# A nanobody against a lipocalin-like protein

The target is a lipocalin-like domain-containing protein from Cytophagales.

Target sequence: MHTKYISGLVLTLFCLMGTTCRQAPEALDPFYDKTWLHAVEEDSAEVEVYRPNTYAFPPSRGRTGFSLSADGTFRLFTIAPTDGLEEHPGRWKKVKDDVLRIRFAAEQPEGFDLQIISLAPDLLKIKKVPTKAP

Starting nanobody, numbered sequentially along the chain: QVQLQESGGGLVQPGGSLRLSCAASGSVSSILAMGWYRQPPGKQREWVATILMSGGATYADSVKGRFAISRDNAKNTVYLQMNDLKPEDTAVYYCNAITFSRQSWGQGTQVTVSS

Modelled complex:
């Protein structure tokens, strides 16, 4: 009874609370290191809807999207004429509450501000705000 | 780094209410959003609610209309008001913060809804 009190209880608690089965970092991260794909059919007005690439999308040739990393990396995915994704590497930084500024290495594509409208593990709503030319 | 401390859990009867608190400390200027997850007994951890720095809130369908998330920016504290509690709301509730470097998690607070 006592021999499984500490080790057994810890292992049981760990497994029952899902640390090995349910707490994989990527499964619980609601924002970073995901491929967010544009769910264009759910868009409204100026609000764009994104869902993870694990979402059961309707059949399509491909979707635009992006990924953010905590180190400030931003990756934009666009649809190539061959129906594959083209990647455009860039950077992001927070410029004010709920607003991230996106810039790309070759100044192509043009940068933008990303305003987070709502955030859930399987749903990201944003508004893109074009950067004003000086 | 951001440190999170939950409080306010306990035992409550069905139909009752509880208010959870989560105080953030450390590199709080790095926080993008805060929220709550819960882990029911024998089940995987599930999302409950998220609040943006601007106050915009999003809820899981299972709690919408019964739970309300709010924040006090001056205290770097997020609250989860839980009303009309049901036995299925029994879980360990975890506070979460999305930061520039990664997610941060609290140690959890137990909520038990039982007669």
């Amino acid at each position: 009874m006592h021999t499984k009190y500490i080790s057994g209880l810890v292992l049981t608690l760990f497994c029952l609370m899902g640390t090995t089965c349910r707490q994989a970092p990527e499964a619980l991260d609601p924002f970073y290191d995901k491929t967010w794909l544009h769910a264009v059919e759910e868009d409204s007005a100026e609000v764009e809807v994104y869902r993870p690439n694990t979402y059961a999308f309707p059949p399509s040739r491909g979707r635009t999207g992006f990924s953010l990393s905590a180190d400030g990396t931003f990756r934009l995915f666009t649809i190539a004429p061959t129906d594959g994704l083209e990647e455009h590497p860039g950077r992001w930084k927070k410029v004010k509450d709920d607003v991230l500024r996106i810039r790309f290495a070759a100044e192509q594509p043009e940068g933008f501000d990303l305003q987070i409208i709502s955030l859930a593990p399987d749903l990201l709503k944003i508004k893109k705000v074009p950067t004003k030319a000086p | 780094q951001v440190q999170l401390q939950e409080s306010g859990g306990g035992l409550v009867q069905p139909g009752g209410s509880l208010r959870l608190s989560c105080a953030a400390s450390g590199s709080v200027s790095s926080i993008l959003a805060m929220g709550w997850y819960r882990q029911p007994p024998g089940k995987q951890r599930e999302w409950v609610a998220t609040i943006l720095m601007s106050g915009g809130a999003t809820y899981a369908d299972s709690v919408k209309g019964r739970f309300a998330i709010s924040r006090d920016n001056a205290k770097n504290t997020v609250y989860l008001q839980m009303n009309d509690l049901k036995p299925e709301d029994t879980a360990v509730y975890y506070c979460n913060a999305i930061t520039f470097s990664r997610q941060s998690w609290g140690q959890g607070t137990q909520v038990t809804v039982s007669s």

Every binding verdict here, like every structure, comes from prediction rather than measurement.

## CDR2, CDR3 and the target's strands

How does the Thr58→Ile, Phe100→Trp variant fare against the reference, meaning the best design so far, here the starting nanobody?

It is predicted to fare far worse and is dropped. In the reference, binder Thr58 only grazes target Ser118, Leu119 and Ala120, while binder Phe100 lies against target Trp92 and Lys94. The variant cannot be placed reliably on the target. The larger tryptophan may crowd its site, or position 58 may need its hydroxyl, but the effects cannot be separated.

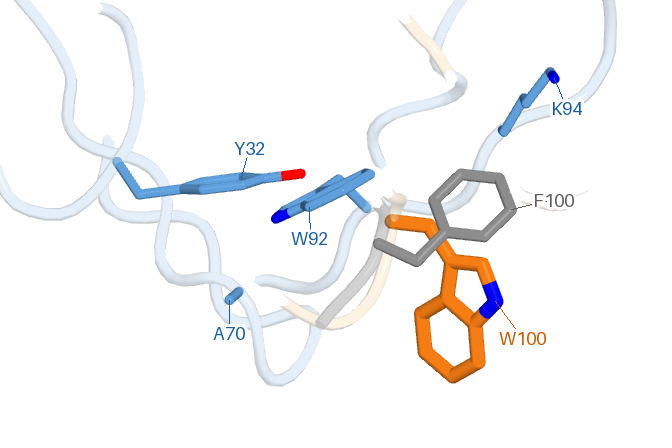
Phe100→Trp, with the old side chain gray, the new one orange, and target Tyr32, Ala70, Trp92 and Lys94 blue. These views use one predicted model apiece and draw its polar contacts as dashes; the text goes by what most predictions agree on, which may be fewer bonds.

Does the Leu52→Arg, Met53→Leu variant bind more tightly than the reference?

No, predicted binding is far weaker. Binder Leu52 originally rests against target Asp98, Ile116 and Ile117. Binder Met53 touches target Asp97, and its backbone hydrogen-bonds to Asp98. No dependable complex emerges after the edits. Despite the nearby acids, arginine may be a poor partner for two isoleucines, though the edit at 53 could also contribute.

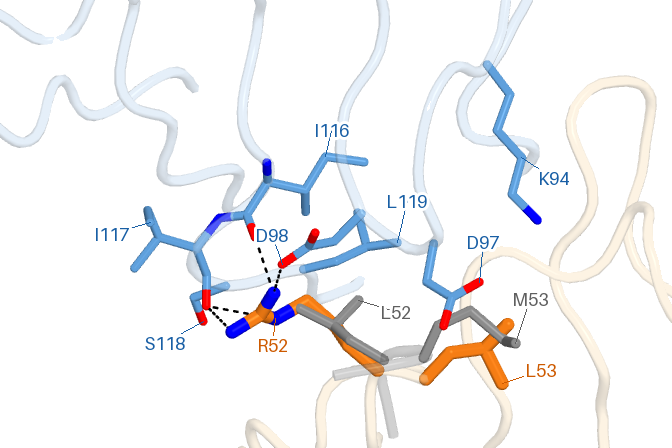
Leu52→Arg and Met53→Leu beside target Asp97, Asp98, Ile116 and Ile117.

How does Leu52→Ile alone affect the binder?

It probably outperforms the reference, and it replaces it. Binder Ile52 keeps the same target partners, Asp98, Ile116 and Ile117, while binder Thr50 gains a contact with target Leu119. Isoleucine matches leucine in size and nonpolar character but branches closer to the backbone, so the gain plausibly comes from a shape that seats CDR2 better against the strand.

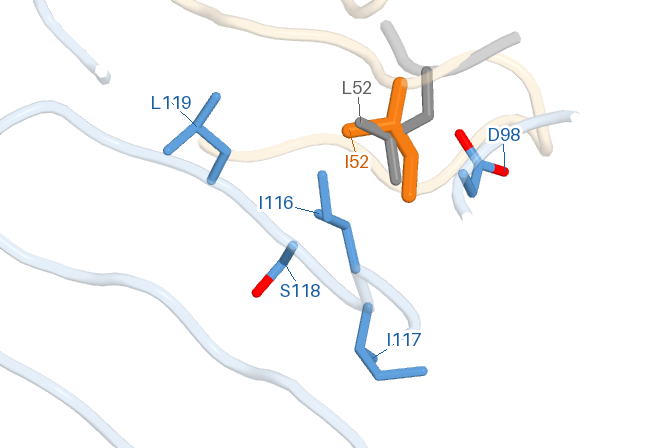
Leu52→Ile with target Asp98 and Ile116 through Leu119.

## The CDR2 turn and neighbouring CDR1

Would the Ser54→Thr, Thr58→Asn variant bind better or worse than the reference?

Worse; predicted binding drops. Binder Ser54 hydrogen-bonds to target Asp98 through both backbone and side chain. Thr54 merely touches that acid, which also loses its contacts with binder Ile52 and Met53. Binder Thr58 now packs against target Leu119 and bonds to its backbone. Asn58 keeps that bond, adds one to target Ser118 and shifts its packing to Ala120. The losses around Asp98 may outweigh these additions.

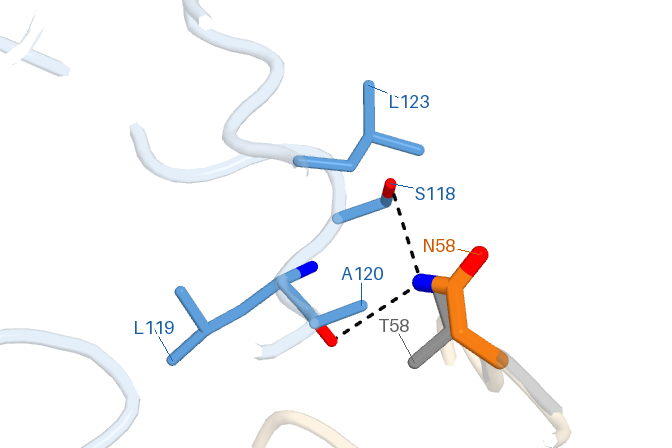
Thr58→Asn beside target Ser118, Leu119 and Ala120.

Would Leu32→Met with Ala33→Asp count as affinity maturation?

No, the pair sharply erodes predicted affinity. In the reference's CDR1, Leu32 contacts target Phe31 and Lys94, and Ala33 just reaches target Leu119. The variant has no trustworthy pose. Placing a charged aspartate beside a leucine, away from water, is a plausible cost, although the methionine cannot be cleared.

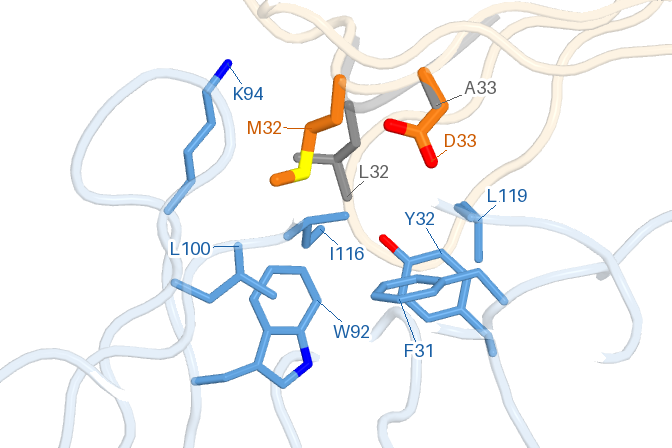
Leu32→Met and Ala33→Asp laid onto the earlier design's pose, near target Phe31, Lys94 and Leu119.

Is Ser54→Trp likely to harm binding?

Yes, it is predicted to be very harmful. Tryptophan lies against target Asp97 and Asp98, but the hydrogen bonds from binder positions 53 and 54 to Asp98 vanish. Binder Ile52 trades target Asp98 and Ile117 for Ser118, and binder Gly56 gains a backbone bond with Ile117. The bulky ring appears to shift CDR2 into a less favorable position.

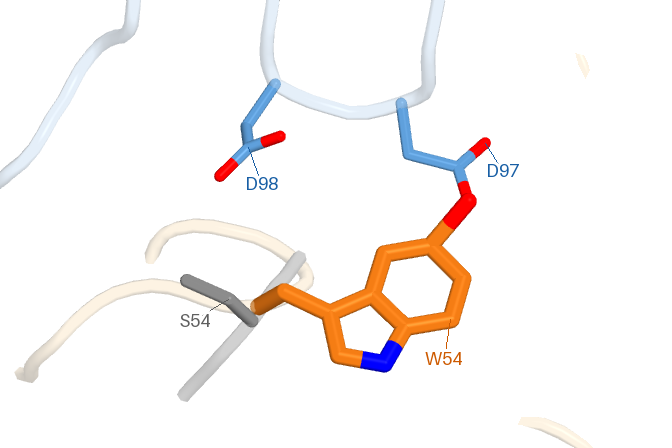
Ser54→Trp next to target Asp97 and Asp98.

How does the Gly56→Arg variant fare against the reference?

It fares worse in the prediction. Binder Gly56 scarcely meets target Ile117, whereas arginine settles against target Ser118. That added contact does not explain the decline, but it shows that touching more of the target need not help.

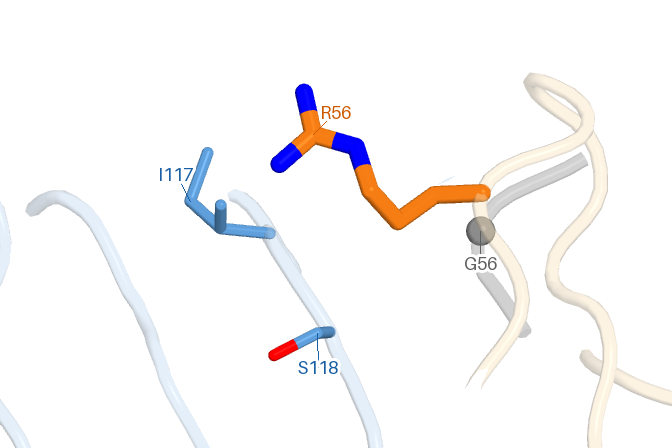
Gly56→Arg with target Ile117 and Ser118.

## CDR3 at the target's loop, and the flanking CDRs

Does the Ser29→Gln, Thr99→Val variant bind more tightly?

No, predicted binding is essentially unchanged. Binder positions 29 and 99 hydrogen-bond to target Lys94 and Tyr32, respectively, through backbone atoms, which probably explains why new side chains are tolerated. Elsewhere, binder Arg45 gains target Pro25 and Ala27, binder Phe100 exchanges target Lys94 for Gly72, and binder Gln103 loses its bond to target Leu28. Neither edit is kept.

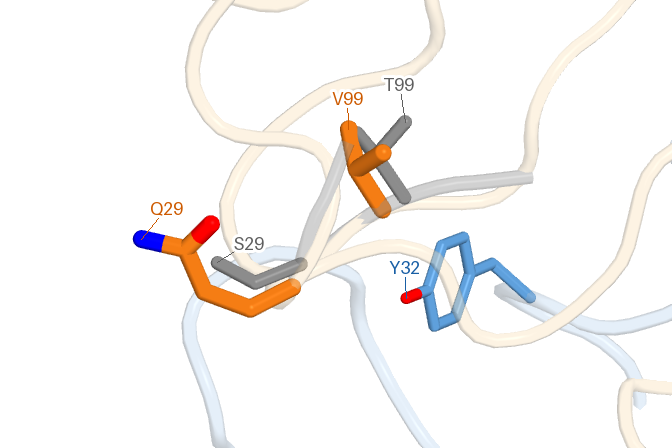
Ser29→Gln and Thr99→Val, shown with target Tyr32.

What is the effect of Met53→Arg together with Thr58→Leu?

The variant probably underperforms the reference by a wide margin. Binder Met53 contacts target Asp97 and Asp98, and binder Thr58 bonds to the backbone of target Leu119. Arginine might seem suited to those acids, yet the variant's placement is too uncertain to show any salt bridge. Leucine lacks threonine's hydrogen-bonding hydroxyl, which is one possible cause.

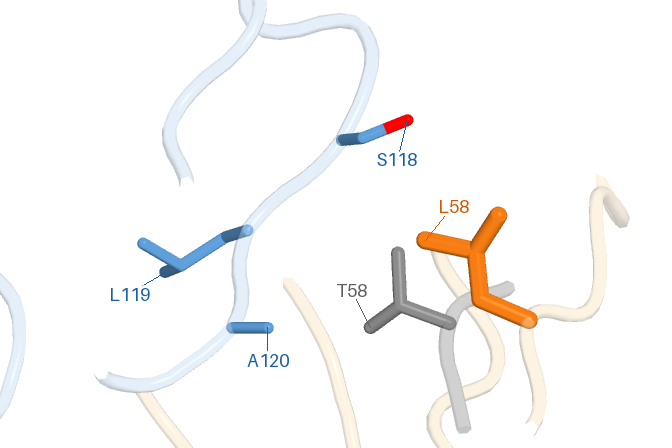
Thr58→Leu near target Ser118, Leu119 and Ala120.

If ordered, should the Gly56→Tyr, Gln103→Met variant bind better or worse?

Neither; it is expected to bind about equally, and the reference stays. Binder Tyr56 reaches target Ser118. Binder Gln103 touches target Leu28 and Pro30 and bonds to the Leu28 backbone, whereas Met103 lies against target Asp29 and Pro30 without that bond. Binder Tyr37 bonds to the Leu28 backbone instead, perhaps compensating.

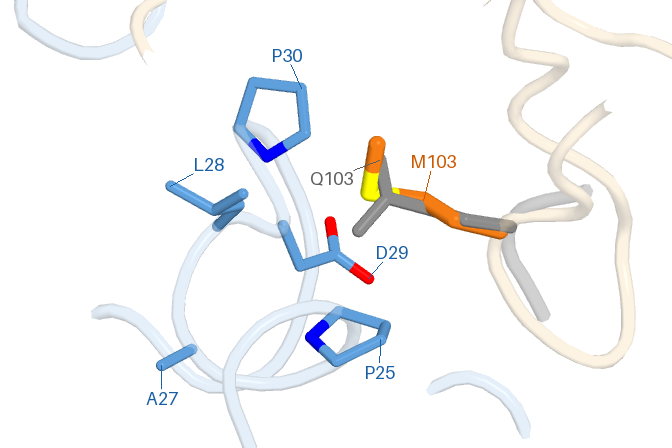
Gln103→Met beside target Leu28, Asp29 and Pro30.

Is Gly56→Leu an affinity-maturing edit?

No, predicted affinity falls steeply. Like glycine, leucine only brushes target Ile117, and binder Thr58 loses its packing against target Leu119. These small changes do not explain so large a drop. Glycine's flexibility may help the loop, but tyrosine is tolerated here alongside Met103, so bulk alone is an incomplete explanation.

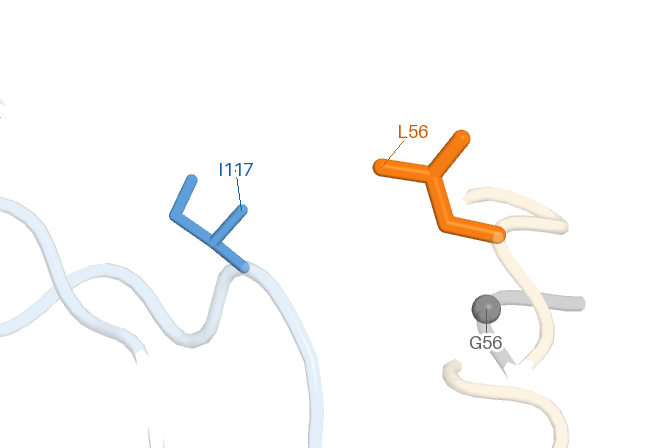
Gly56→Leu with target Ile117.

Are Arg102→Gly and Gln103→Tyr together likely to harm binding?

No, they are predicted to help, and both enter the reference. Binder Tyr103 gives up target Leu28 but packs along Asp29, Pro30 and Tyr32 and hydrogen-bonds to the backbone of Phe31 and Tyr32. A broad ring with a polar tip seems well suited to this target loop. Binder position 102 stays peripheral, skimming target Ala70 and now Tyr32. The contacts point toward the tyrosine, but neither edit is tested alone.

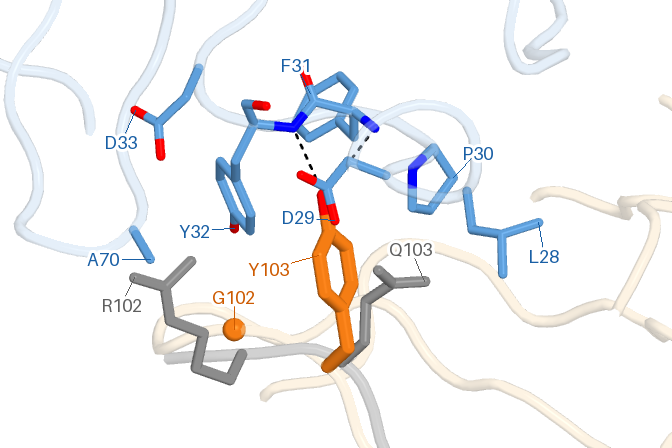
Gln103→Tyr and Arg102→Gly with target Leu28 through Asp33, and Ala70.

How does the Ile52→His, Thr58→Asn variant compare with this reference?

It is predicted to fare far worse. Binder His52 retains target Ile116 but loses Asp98 and Ile117. The backbone bonds from binder Met53 and Ser54 to Asp98 disappear, and binder Leu32 moves from target Trp92 to Phe31. Binder Asn58 again bonds to target Ser118 and Leu119. A flat, polar histidine may fit isoleucine's site badly, though both variants carrying Asn58 lose ground, so it may share the blame.

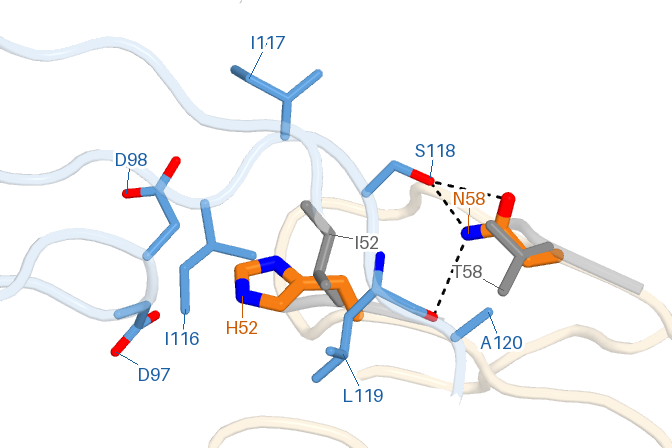
Ile52→His and Thr58→Asn with target Asp98 and Ile116 through Ala120.

## Around target Leu119, Trp92 and Asp98

Does the Thr50→Met, Ser101→Met variant bind more tightly?

No, modelled binding is about the same, and the edits are set aside. Binder Met50 keeps threonine's contact with target Leu119 and extends to target Pro30. Binder position 101 hardly engages target Ala70 with either side chain. The cost of ordering a flexible methionine may offset its extra reach.

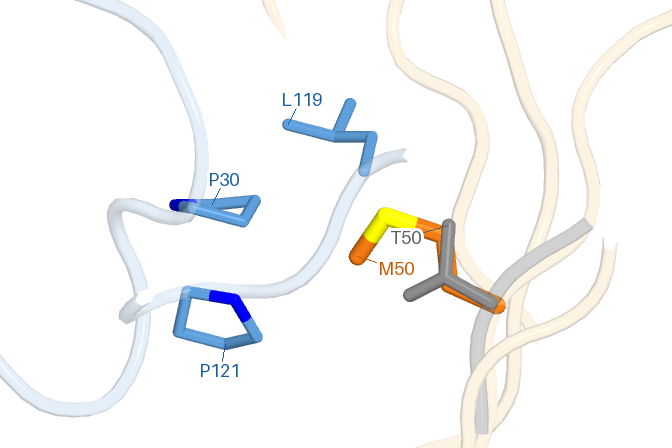
Thr50→Met among target Pro30, Leu119 and Pro121.

How do Thr50→Ile and Phe100→Ile together affect the binder?

The variant probably outperforms the reference, and both edits carry forward. Binder Ile50 spans target Pro30 and Leu119, as methionine does, but with a stiffer side chain. In the reference, binder Phe100 by now only skims target Tyr32, Ala70 and Trp92, while Ile100 sits against Trp92 and Lys94. Compact nonpolar side chains seem to suit both sites, although their separate contributions are unknown.

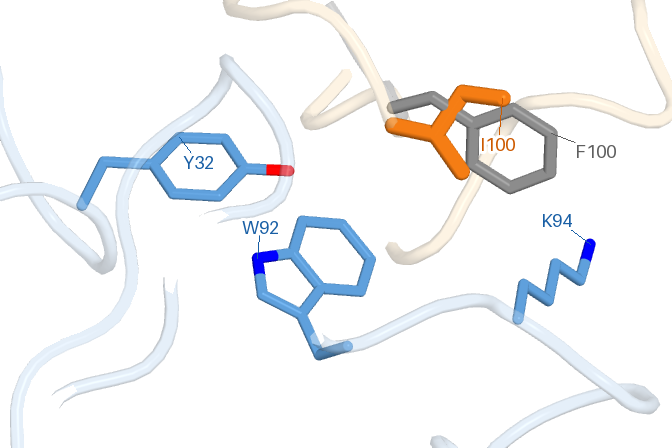
Phe100→Ile with target Tyr32, Trp92 and Lys94.

Would the Ser54→Ile, Ile100→Val variant bind better or worse?

Neither; the prediction is about level, so the reference stands. Binder Ile54 loses serine's side-chain bond to target Asp98 but keeps the backbone bond and touches Asp97, while binder Gly55 adds its own backbone bond to Asp98. Binder Val100 still meets target Trp92 and Lys94, and its backbone bonds to target Tyr32. The serine hydroxyl appears dispensable in this setting.

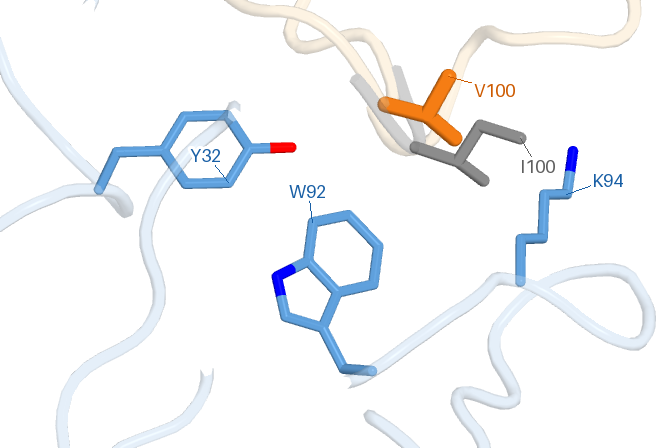
Ile100→Val near target Tyr32, Trp92 and Lys94.

Would Ser54→Arg mature affinity?

No, predicted affinity stays flat, and serine is retained. Binder Arg54 rests against target Asp98 and preserves the backbone bond, without a modelled salt bridge. The isoleucine and arginine variants keep this bond and hold level, whereas the threonine and tryptophan variants lose it and decline. Backbone placement therefore seems to matter more here than charge.

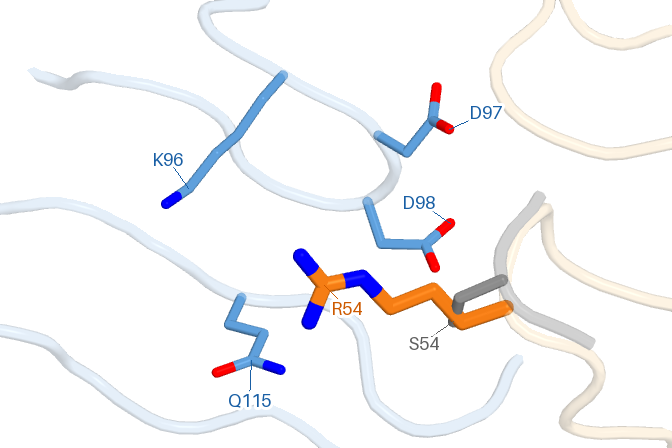
Ser54→Arg with target Lys96, Asp97, Asp98 and Gln115.

Is Ser29→Asp with Ile52→Tyr likely to harm binding?

Yes, the predicted harm is large. In the reference, the backbone of binder Ser29 bonds to target Lys94, and binder Ile52 fits against target Asp98, Ile116 and Ile117. The variant yields no convincing bound arrangement. Tyrosine may be too large for the site at 52, but the new charge at 29 is never tested separately.

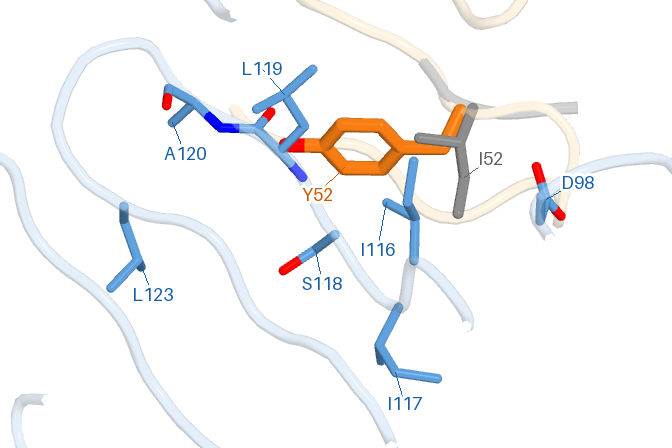
Ile52→Tyr laid onto the earlier design's pose, near target Asp98, Ile116 and Ile117.

## The whole interface

The best design carries Thr50→Ile, Leu52→Ile, Phe100→Ile, Arg102→Gly and Gln103→Tyr. It has a confidently modelled interface and is predicted to bind far better than the starting nanobody.

Final sequence: QVQLQESGGGLVQPGGSLRLSCAASGSVSSILAMGWYRQPPGKQREWVAIIIMSGGATYADSVKGRFAISRDNAKNTVYLQMNDLKPEDTAVYYCNAITISGYSWGQGTQVTVSS

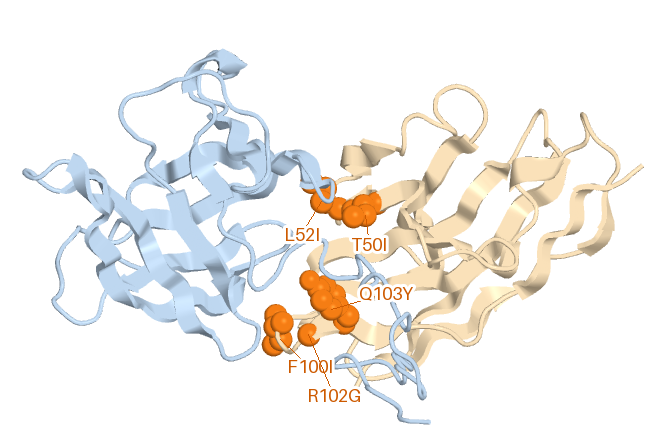
The final complex, with the target pale blue, the binder pale orange and side chains that differ from the start as orange spheres.

The predictions favor compact, branched nonpolar side chains at three binder positions: Ile50 against target Pro30 and Leu119, Ile52 against Ile116 and Ile117, and Ile100 against Trp92 and Lys94, where valine also appears acceptable. Along the target loop from Asp29 to Tyr32, they favor binder Tyr103, which both packs and hydrogen-bonds, accompanied by Gly102. The binder's unchanged Leu32, Trp47 and Ile98 supply further packing.

They also favor preserving the binder's backbone hydrogen bonds: positions 29 and 31 to target Lys94, 53 and 54 to target Asp98, and 99 to target Tyr32. Side chains at 29, 54 and 99 can vary when those bonds survive. Binder Thr58 and Gly56 are safest left alone.

The edits to avoid most clearly are tryptophan at binder position 54 and leucine or arginine at 56. With less certainty, because the evidence comes from paired edits, the predictions also disfavor charged or aromatic residues at 52, aspartate at 33 and tryptophan at 100.